The target is dynein light chain from Ascaridoidea, with the sequence MEQKLRVSLTVSKMTSDMEQDAIACAKIAAVKYQSKSDIAAYVREQFDKRYMPRWHCIVADDFGYSVVPDPMNYICFELGSYGVLLFKSG

The starting antibody Fv, numbered sequentially along its heavy (H:) and light (L:) chains, is VH: QVQLVESGGGVVQPGRSLRLSCAASGFTFSLDAIHWVRQAPGKGLEWVAVMAAGGSNADYVDSVKGRFTISRDNSKNTLYLQMNRLRAEDTAVYYCARLVFDDDDDDDDDGDDYGDVWGQGTTVTVSS VL: DIQMTQSPSSLSASVGDRVTITCRASQGDLEYLGWYQQKPGKAPKRLIYAVDKLSSGVPSRFSGSGSGTEFTLTISSVQPEDFVTYYCLQLESPPATFGGGTKVEIK

A model of the two together, with the target as the first chain:
């Protein structure tokens, strides 16, 4: 049960179904894992499995980024107190 | 029970079309990438195509691009492979498969945590 | 595209022998490399995933290893049911590719 984690989209360049998947994977990972690295790995691995490699995921309290994702394969959102960047490139 | 079942194979003349079906049960079909893999008689396995989860992206091996098209009907949990302008070299057993490089994951994919799922195959023969 | 060159194409072994099968990739650092077993008339069965991880329910005599461009499947002590065909598969980059296969024969 993950209803207490707040989610706020910063940017979404992916289908509505993929967006819902990204948020759901991050919520599940946040319940299962304490470390940000384990959360990022879970989300990346689920997207590699579902949408084919290569996905990349960053989970951190605050960060800047500059990436050139494949078209329609990019989301950044807040999950509770930290940000999640998920994108496909390669 | 997790299952993929192929159908629609048969004998056809070169230049004709067939549509294969891959019906899924026992797992969340819309959350999985589903692949087509074929095997010509006496030959090795060849990857043919994939439909990513959600049905928005597909990829194909070069030899079938422009001739084969994947589509998905989520209301029936079924994936289709439309094969046009068939050639003798398309003769093969066609498998649909969930190919994952994960075995027991903590992602709570209900009842389908245990790796690959393969159908039994459907045979396509293209001959005059 | 990533090419997978599998060797040998066939080999002979006796029950109890150690068997090693190799796939060489045209690009290194693959994460999504697996090994499959196929009995005649059946769909393939996954033995190894992610280079070196054993699939659930697969006997521990099977193991995978690899680094760089070279990957191996090892059967530590071949059993009568193991005299079948084996393939590697990469899912690292579309199009996915299988190796050419290795038939393991008795004697």
């Amino acid at each position: 049960m993950e209803q207490k984690l707040r989610v706020s989209l910063t940017v979404s360049k992916m289908t509505s179904d993929m967006e819902q998947d990204a948020i759901a994977c991050a919520k599940i990972a946040a319940v299962k894992y304490q470390s940000k690295s384990d959360i990022a790995a879970y989300v990346r691995e689920q997207f590699d499995k579902r949408y084919m490699p290569r996905w990349h995921c960053i989970v951190a309290d605050d960060f800047g980024y500059s990436v050139v994702p494949d078209p329609m394969n990019y989301i950044c959102f807040e999950l509770g107190s930290y940000g999640v960047l998920l994108f496909k490139s390669g | 029970q997790v299952q993929l079942v192929e159908s629609g194979g048969g004998v056809v003349q070169p230049g004709r079309s067939l549509r294969l079906s891959c019906a899924a049960s026992g797992f969340t079909f819309s959350l999985d990438a589903i692949h087509w893999v074929r095997q010509a008689p006496g030959k090795g396995l060849e990857w043919v195509a994939v439909m990513a989860a959600g049905g928005s992206n597909a990829d194909y091996v070069d030899s079938v691009k422009g001739r084969f098209t994947i589509s998905r009907d989520n209301s029936k949990n079924t994936l289709y492979l439309q094969m046009n302008r068939l050639r003798a070299e398309d003769t093969a057993v066609y498998y649909c498969a969930r190919l994952v490089f994960d075995d027991d994951d903590d992602d709570d994919d209900d009842g389908d945590d245990y790796g690959d799922v393969w159908g039994q195959g459907t045979t396509v023969t293209v001959s005059s | 595209d990533i090419q997978m060159t599998q060797s040998p194409s066939s080999l002979s072994a006796s029950v109890g022998d150690r068997v090693t099968i190799t796939c060489r990739a045209s690009q290194g650092d693959l994460e999504y490399l697996g090994w499959y077993q196929q009995k005649p008339g059946k769909a393939p069965k996954r033995l190894i995933y992610a280079v070196d991880k054993l699939s659930s329910g697969v006997p521990s005599r099977f193991s995978g290893s690899g680094s760089g461009t070279e990957f191996t499947l090892t059967i530590s002590s071949v059993q009568p049911e193991d005299f079948v065909t084996y393939y590697c598969l990469q899912l690292e980059s579309p199009p996915a590719t299988f190796g050419g296969g290795t038939k393991v024969e008795i004697k």

All structures here, and all judgments of whether binding rises, falls or holds steady, come from computation rather than measurement.

The variant with H: alanine 53 to lysine, L: glutamate 31 to tyrosine and L: glutamate 92 to glutamine looks, in prediction, like a far worse binder than its parent, the starting design. In the parent, H:Ala53 rests against target Arg50 and Tyr51 and forms a backbone hydrogen bond with Arg50, while L:Glu31 and L:Glu92 form salt bridges with target Arg44 and Arg54. The variant cannot be placed reliably on the target. Adding a positive charge and removing acids may suit this arginine-rich surface poorly, though no single change can be blamed.

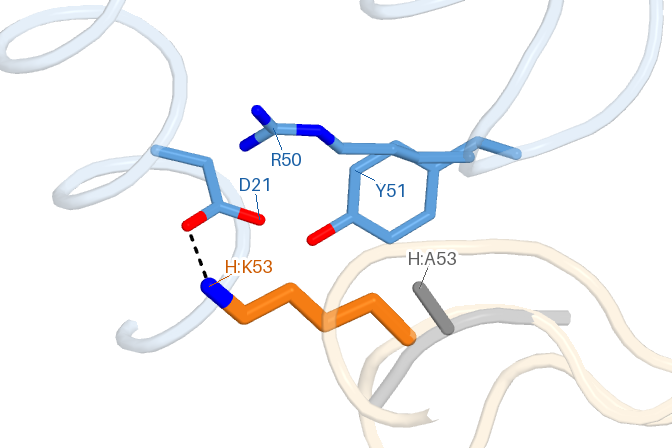
H: alanine 53 to lysine near target Asp21, Arg50 and Tyr51, with the old side chain gray, the new one orange and target residues blue. Here and below, any dashes link polar atoms that lie close in one sampled model; the description keeps to bonds found in a majority of the models.

Changing H: glycine 54 to lysine and L: tyrosine 32 to leucine is predicted to make the antibody bind far less avidly than the parent. H:Gly54 only grazes target Asp17, but L:Tyr32, in CDR-L1, hydrogen-bonds to target Arg44 and Asp48 and lies against Asp48 and Pro53. No dependable binding mode emerges. Leucine's inability to make those bonds is a plausible cause, although the lysine may contribute.

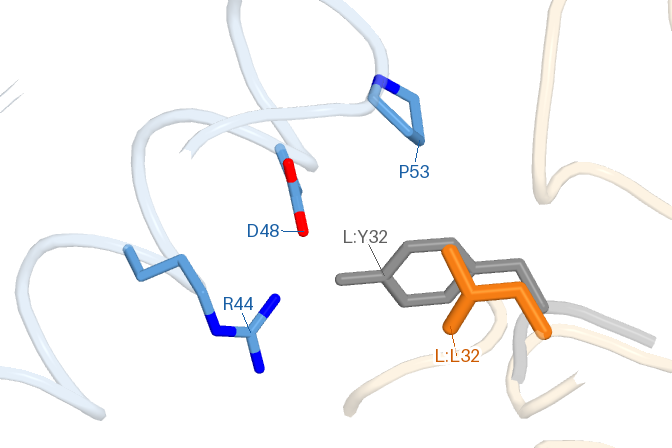
L: tyrosine 32 to leucine, with target Arg44, Asp48 and Pro53.

With H: alanine 53 to tryptophan, H: valine 100 to tryptophan and H: aspartate 107 to histidine, predicted affinity is compromised. H:Ala53 and H:Val100 sit against a target helix, the latter at Lys49, whereas H:Asp107 has no lasting partner. The variant's placement is uncertain, perhaps because the bulky rings do not fit where small side chains did.

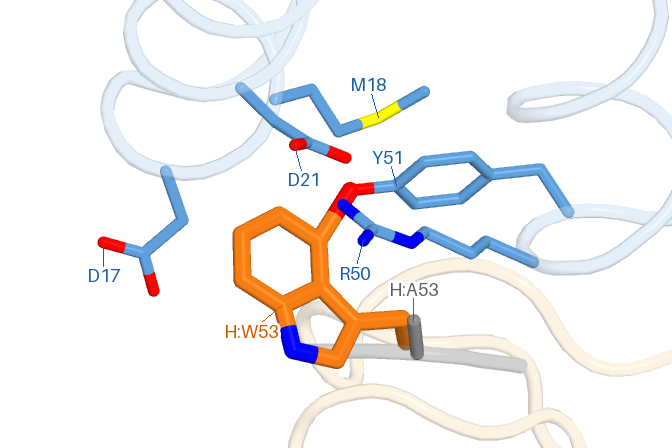
H: alanine 53 to tryptophan, with target residues including Asp21, Arg50 and Tyr51.

L: tyrosine 32 to histidine leaves the modelled hold on the target looser than the parent's, and no trustworthy complex results. Histidine is aromatic and can hydrogen-bond, but it is shorter and probably cannot reach target Arg44 and Asp48 as tyrosine does.

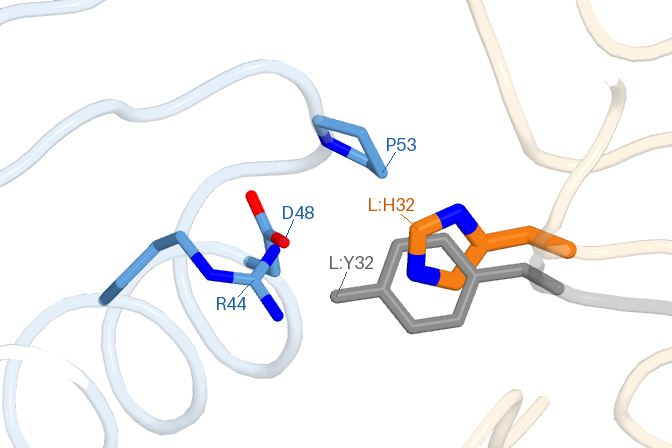
L: tyrosine 32 to histidine, with target Arg44, Asp48 and Pro53.

The H: aspartate 32 to tyrosine variant is predicted to be neither a better nor a worse binder than the parent. In CDR-H1, the aspartate only brushes target Lys49 and Arg50, while the tyrosine lies against Lys49. An aromatic ring suits lysine's long hydrocarbon stem, but that may merely offset the loss of a favorable charge. The parent is kept.

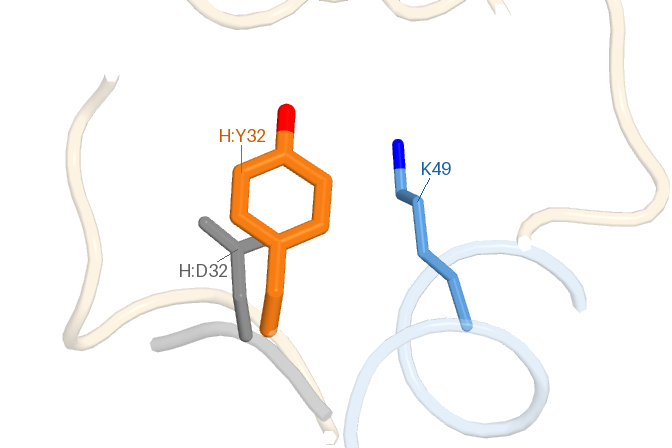
H: aspartate 32 to tyrosine, with target Lys49.

The H: aspartate 107 to serine variant is expected to bind about as well as the parent. This CDR-H3 aspartate has no persistent contact, and serine only skims target Lys32 and Tyr42, so little seems to depend on this charge. The change is not retained.

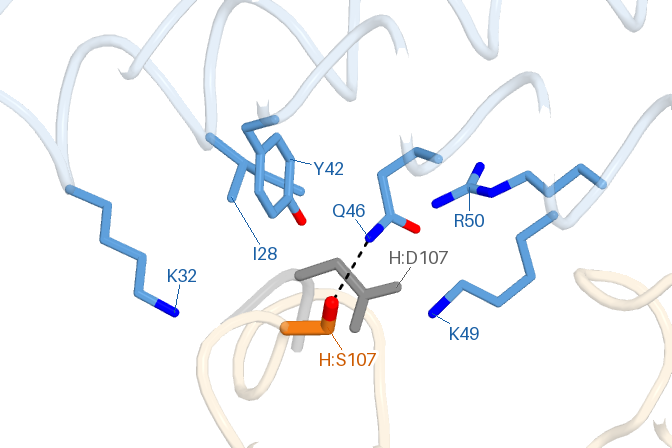
H: aspartate 107 to serine, with target residues including Lys32 and Tyr42.

For H: aspartate 32 to proline, predicted affinity is essentially unaltered. Proline stays at the fringe of target Lys49 and Arg50, but contacts change around it. H:Ala33 gains a backbone hydrogen bond to Lys49, and H:Asp102 settles against Lys49 while coming close to the like charge of target Glu45. L:Glu31 loses its salt bridge with target Arg44. Gains and losses apparently cancel, and the parent stays.

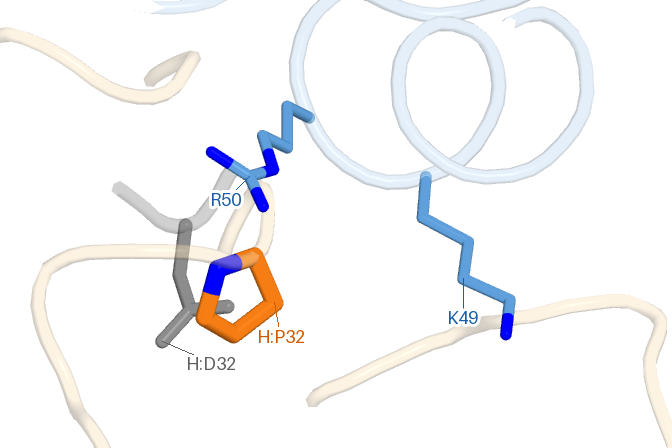
H: aspartate 32 to proline, with target Lys49 and Arg50.

H: glycine 54 to methionine leaves the computed hold about as it was. Where glycine hardly reaches target Asp17, methionine extends from CDR-H2 to lie against Asp17 and Tyr51, and H:Ser56 also meets Tyr51. There is room for a long side chain, but filling it brings no clear benefit, so glycine remains.

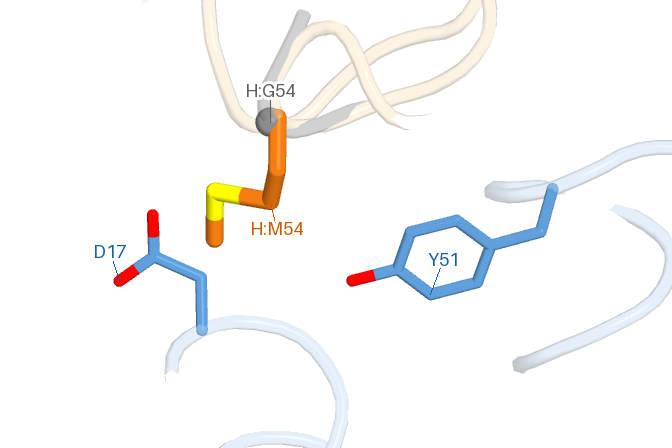
H: glycine 54 to methionine, with target Asp17 and Tyr51.

The L: tyrosine 32 to phenylalanine variant is modelled as a far worse binder than the parent. Removing just the hydroxyl is enough to leave no credible placement. Taken with the histidine and leucine results, this suggests that the site needs a hydrogen-bonding group held at tyrosine's full reach toward target Arg44 and Asp48.

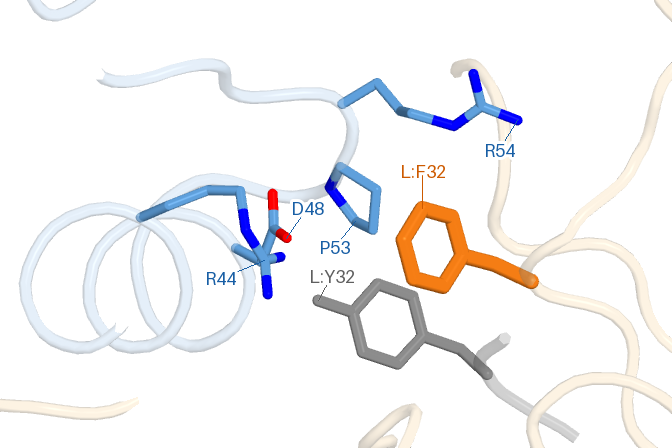
L: tyrosine 32 to phenylalanine, with target Arg44, Asp48, Pro53 and Arg54.

The variant with H: leucine 31 to glutamine, H: aspartate 32 to tyrosine and H: alanine 52 to glutamine is predicted to bind more avidly than the parent. H:Gln31 lies against target Arg50, where leucine only grazed Asp21 and Arg50, and H:Tyr32 again meets target Lys49. H:Gln52 keeps alanine's contact with target Tyr51 and adds a hydrogen bond to its backbone, something a methyl group cannot do. The binder also shifts, gaining the backbone bond from H:Ala33 to Lys49 and losing the salt bridge from L:Glu31 to target Arg44. Since the tyrosine alone was neutral, the gain probably needs at least one glutamine, but we cannot say which. This variant becomes the parent.

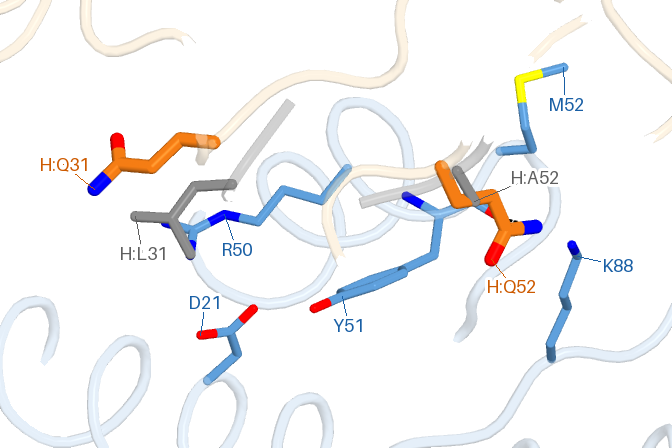
H: alanine 52 to glutamine and H: leucine 31 to glutamine, with target residues including Arg50, Tyr51 and Met52.

With H: glutamine 31 to glutamate, predicted affinity is compromised relative to the new parent. Glutamate keeps the contact with target Arg50 and adds a salt bridge to it, so the contacts do not explain the decline. One possibility is that stripping water from the charge costs more than the pairing returns.

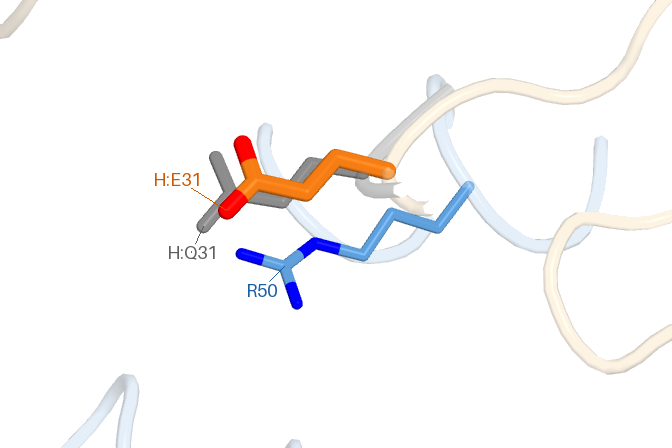
H: glutamine 31 to glutamate, with target Arg50.

Together, H: valine 100 to threonine, L: leucine 91 to isoleucine and L: glutamate 92 to histidine leave the predicted hold much as it was. H:Thr100 gives up valine's faint contact with target Lys49, and L:Ile91 skims target Met52 and Pro53 as leucine did. L:His92 lies against target Arg54 and replaces the salt bridge with a hydrogen bond, suggesting that a neutral polar partner can serve there. Elsewhere, H:Phe101 reaches target Asp48 and H:Tyr32 leaves Lys49. None of the changes is kept.

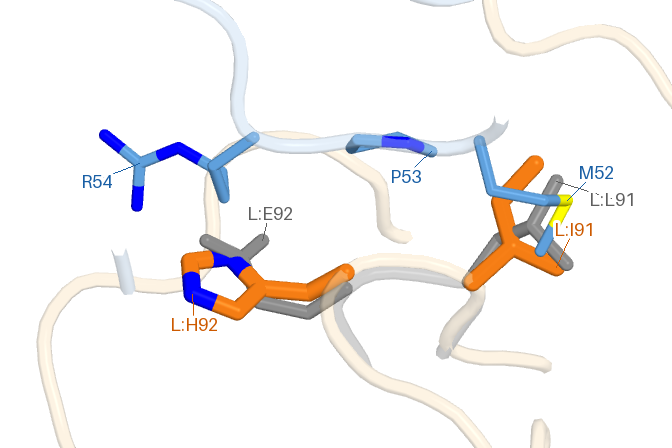
L: glutamate 92 to histidine and L: leucine 91 to isoleucine, with target Met52, Pro53 and Arg54.

The variant with H: isoleucine 34 to methionine and H: phenylalanine 101 to proline looks, by computation, like a better binder than the parent. Neither side chain at H:34 stays in touch with the target. Nor does H:Phe101, but H:Pro101 nestles against target Asp48, Lys49 and Pro53, where a helix meets a loop. Its compact ring may fit this spot and stiffen CDR-H3, though an indirect effect of the methionine cannot be excluded. Both changes pass into the new parent.

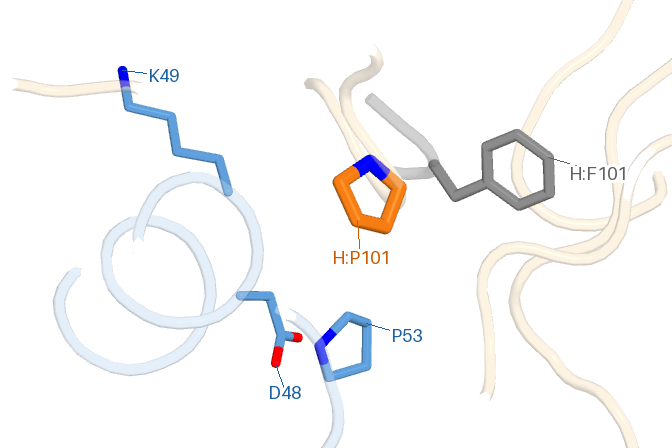
H: phenylalanine 101 to proline, with target Asp48, Lys49 and Pro53.

The L: glutamate 31 to tyrosine variant is expected to bind more avidly than the parent. The glutamate, no longer paired with target Arg44, rests against target Arg54, and the tyrosine touches both only lightly. Neighboring L:Tyr32 gains close contact with target Asp48, while H:Ala53 loses its contact with target Tyr51. Better seating of L:Tyr32 may be the benefit, but the contacts give only a partial explanation. This change also appeared in the first variant, showing that a combination's result need not apply to each member. It is carried forward.

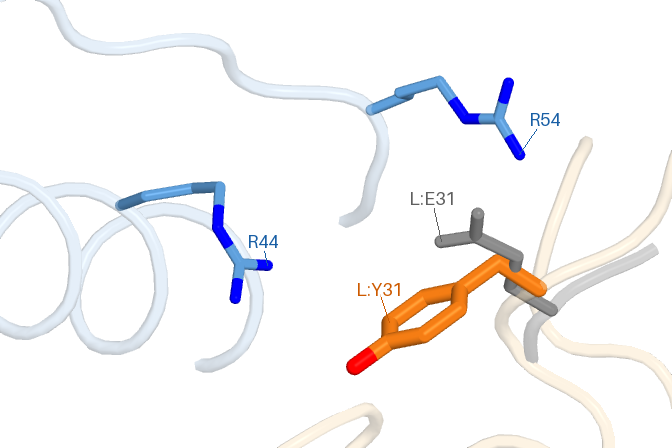
L: glutamate 31 to tyrosine, with target Arg44 and Arg54.

For H: glutamine 31 to aspartate with H: alanine 53 to valine, predicted affinity is severely compromised. H:Asp31 adds a salt bridge to target Arg50, and H:Val53 keeps the backbone bond and contact with Arg50 while also reaching target Tyr51. Nothing in these contacts accounts for the loss. It does echo the earlier setbacks with an acid at H:31 and with larger residues at H:53.

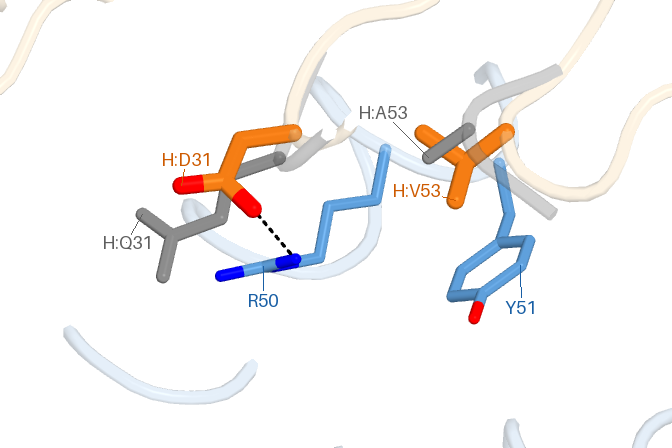
H: alanine 53 to valine and H: glutamine 31 to aspartate, with target Arg50 and Tyr51.

L: leucine 30 to phenylalanine leaves the modelled hold about the same as the parent's. Either side chain only brushes target Arg54, so the ring apparently finds little to do at this edge. Leucine is kept.

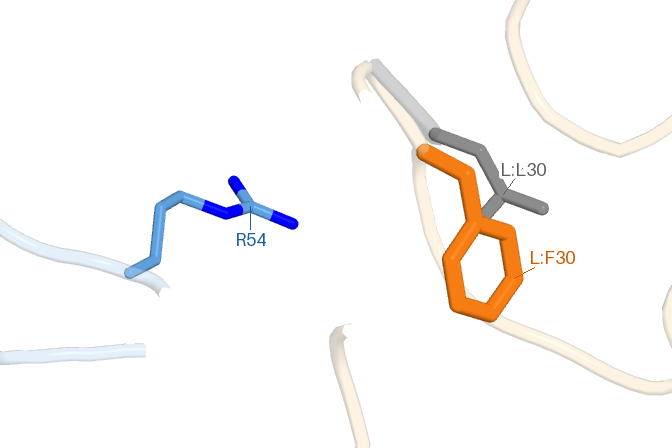
L: leucine 30 to phenylalanine, with target Arg54.

The variant with H: histidine 35 to arginine, H: alanine 53 to glycine and L: glutamate 92 to leucine is predicted to be a far worse binder than the parent. In the parent, these positions meet target Met52, Arg50 and Arg54, respectively, but the variant has no convincing placement. Arginine brings a long, charged side chain to a hydrophobic methionine, glycine loosens a hydrogen-bonded backbone, and leucine offers Arg54 no polar partner. Any of these could be responsible.

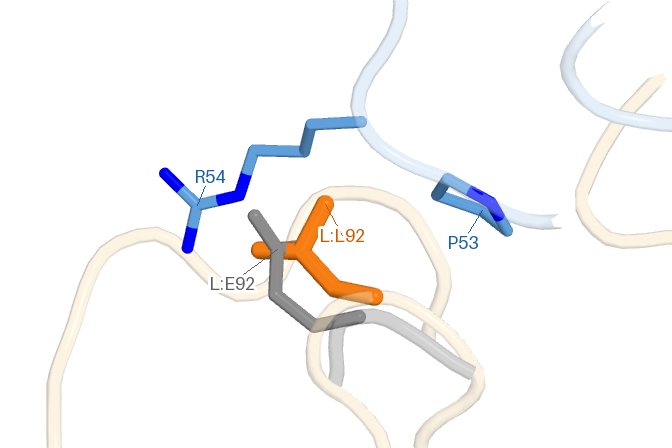
L: glutamate 92 to leucine, with target Pro53 and Arg54.

The best design overall carries H:Gln31, H:Tyr32, H:Met34, H:Gln52, H:Pro101 and L:Tyr31. It is predicted to bind far better than the starting antibody, with moderate confidence in the modelled interface. Its sequence is VH: QVQLVESGGGVVQPGRSLRLSCAASGFTFSQYAMHWVRQAPGKGLEWVAVMQAGGSNADYVDSVKGRFTISRDNSKNTLYLQMNRLRAEDTAVYYCARLVPDDDDDDDDDGDDYGDVWGQGTTVTVSS VL: DIQMTQSPSSLSASVGDRVTITCRASQGDLYYLGWYQQKPGKAPKRLIYAVDKLSSGVPSRFSGSGSGTEFTLTISSVQPEDFVTYYCLQLESPPATFGGGTKVEIK

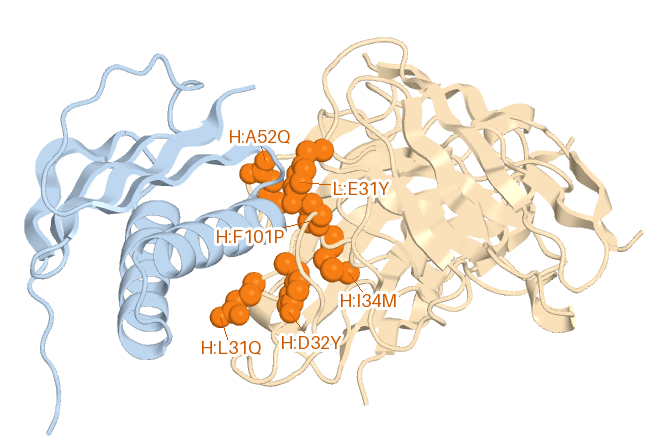
The whole final complex, with the target pale blue, the binder pale orange and side chains that differ from the start as orange spheres.

The predictions favor a binder that covers the target from helical Arg44, through the loop at Met52 and Pro53, to Arg54 on a strand. The clearest requirement is tyrosine at L:32, hydrogen-bonding to target Arg44 and Asp48, with a second tyrosine preferred beside it at L:31. On the heavy chain, the favored arrangement puts compact H:Pro101 against target Asp48, Lys49 and Pro53, H:Tyr32 along Lys49, and neutral H:Gln31 against Arg50. H:Ala33, H:Gln52 and H:Ala53 hydrogen-bond to the target backbone at Lys49, Tyr51 and Arg50, while H:Ala33, H:His35 and H:Val50 surround Met52. Acids at H:102 and H:110 pair with target Arg44 and Lys32, and target Arg54 appears to want an acidic or polar partner at L:92.

The predictions argue against replacing L:Tyr32 or placing an acid at H:31, even though it forms a salt bridge. H:Ala53 and H:His35 are best left alone, although their replacements fared poorly only in combination with other changes. Extra bulk at H:54 or L:30 brings no predicted gain, so a new contact is not by itself a reason to keep a change.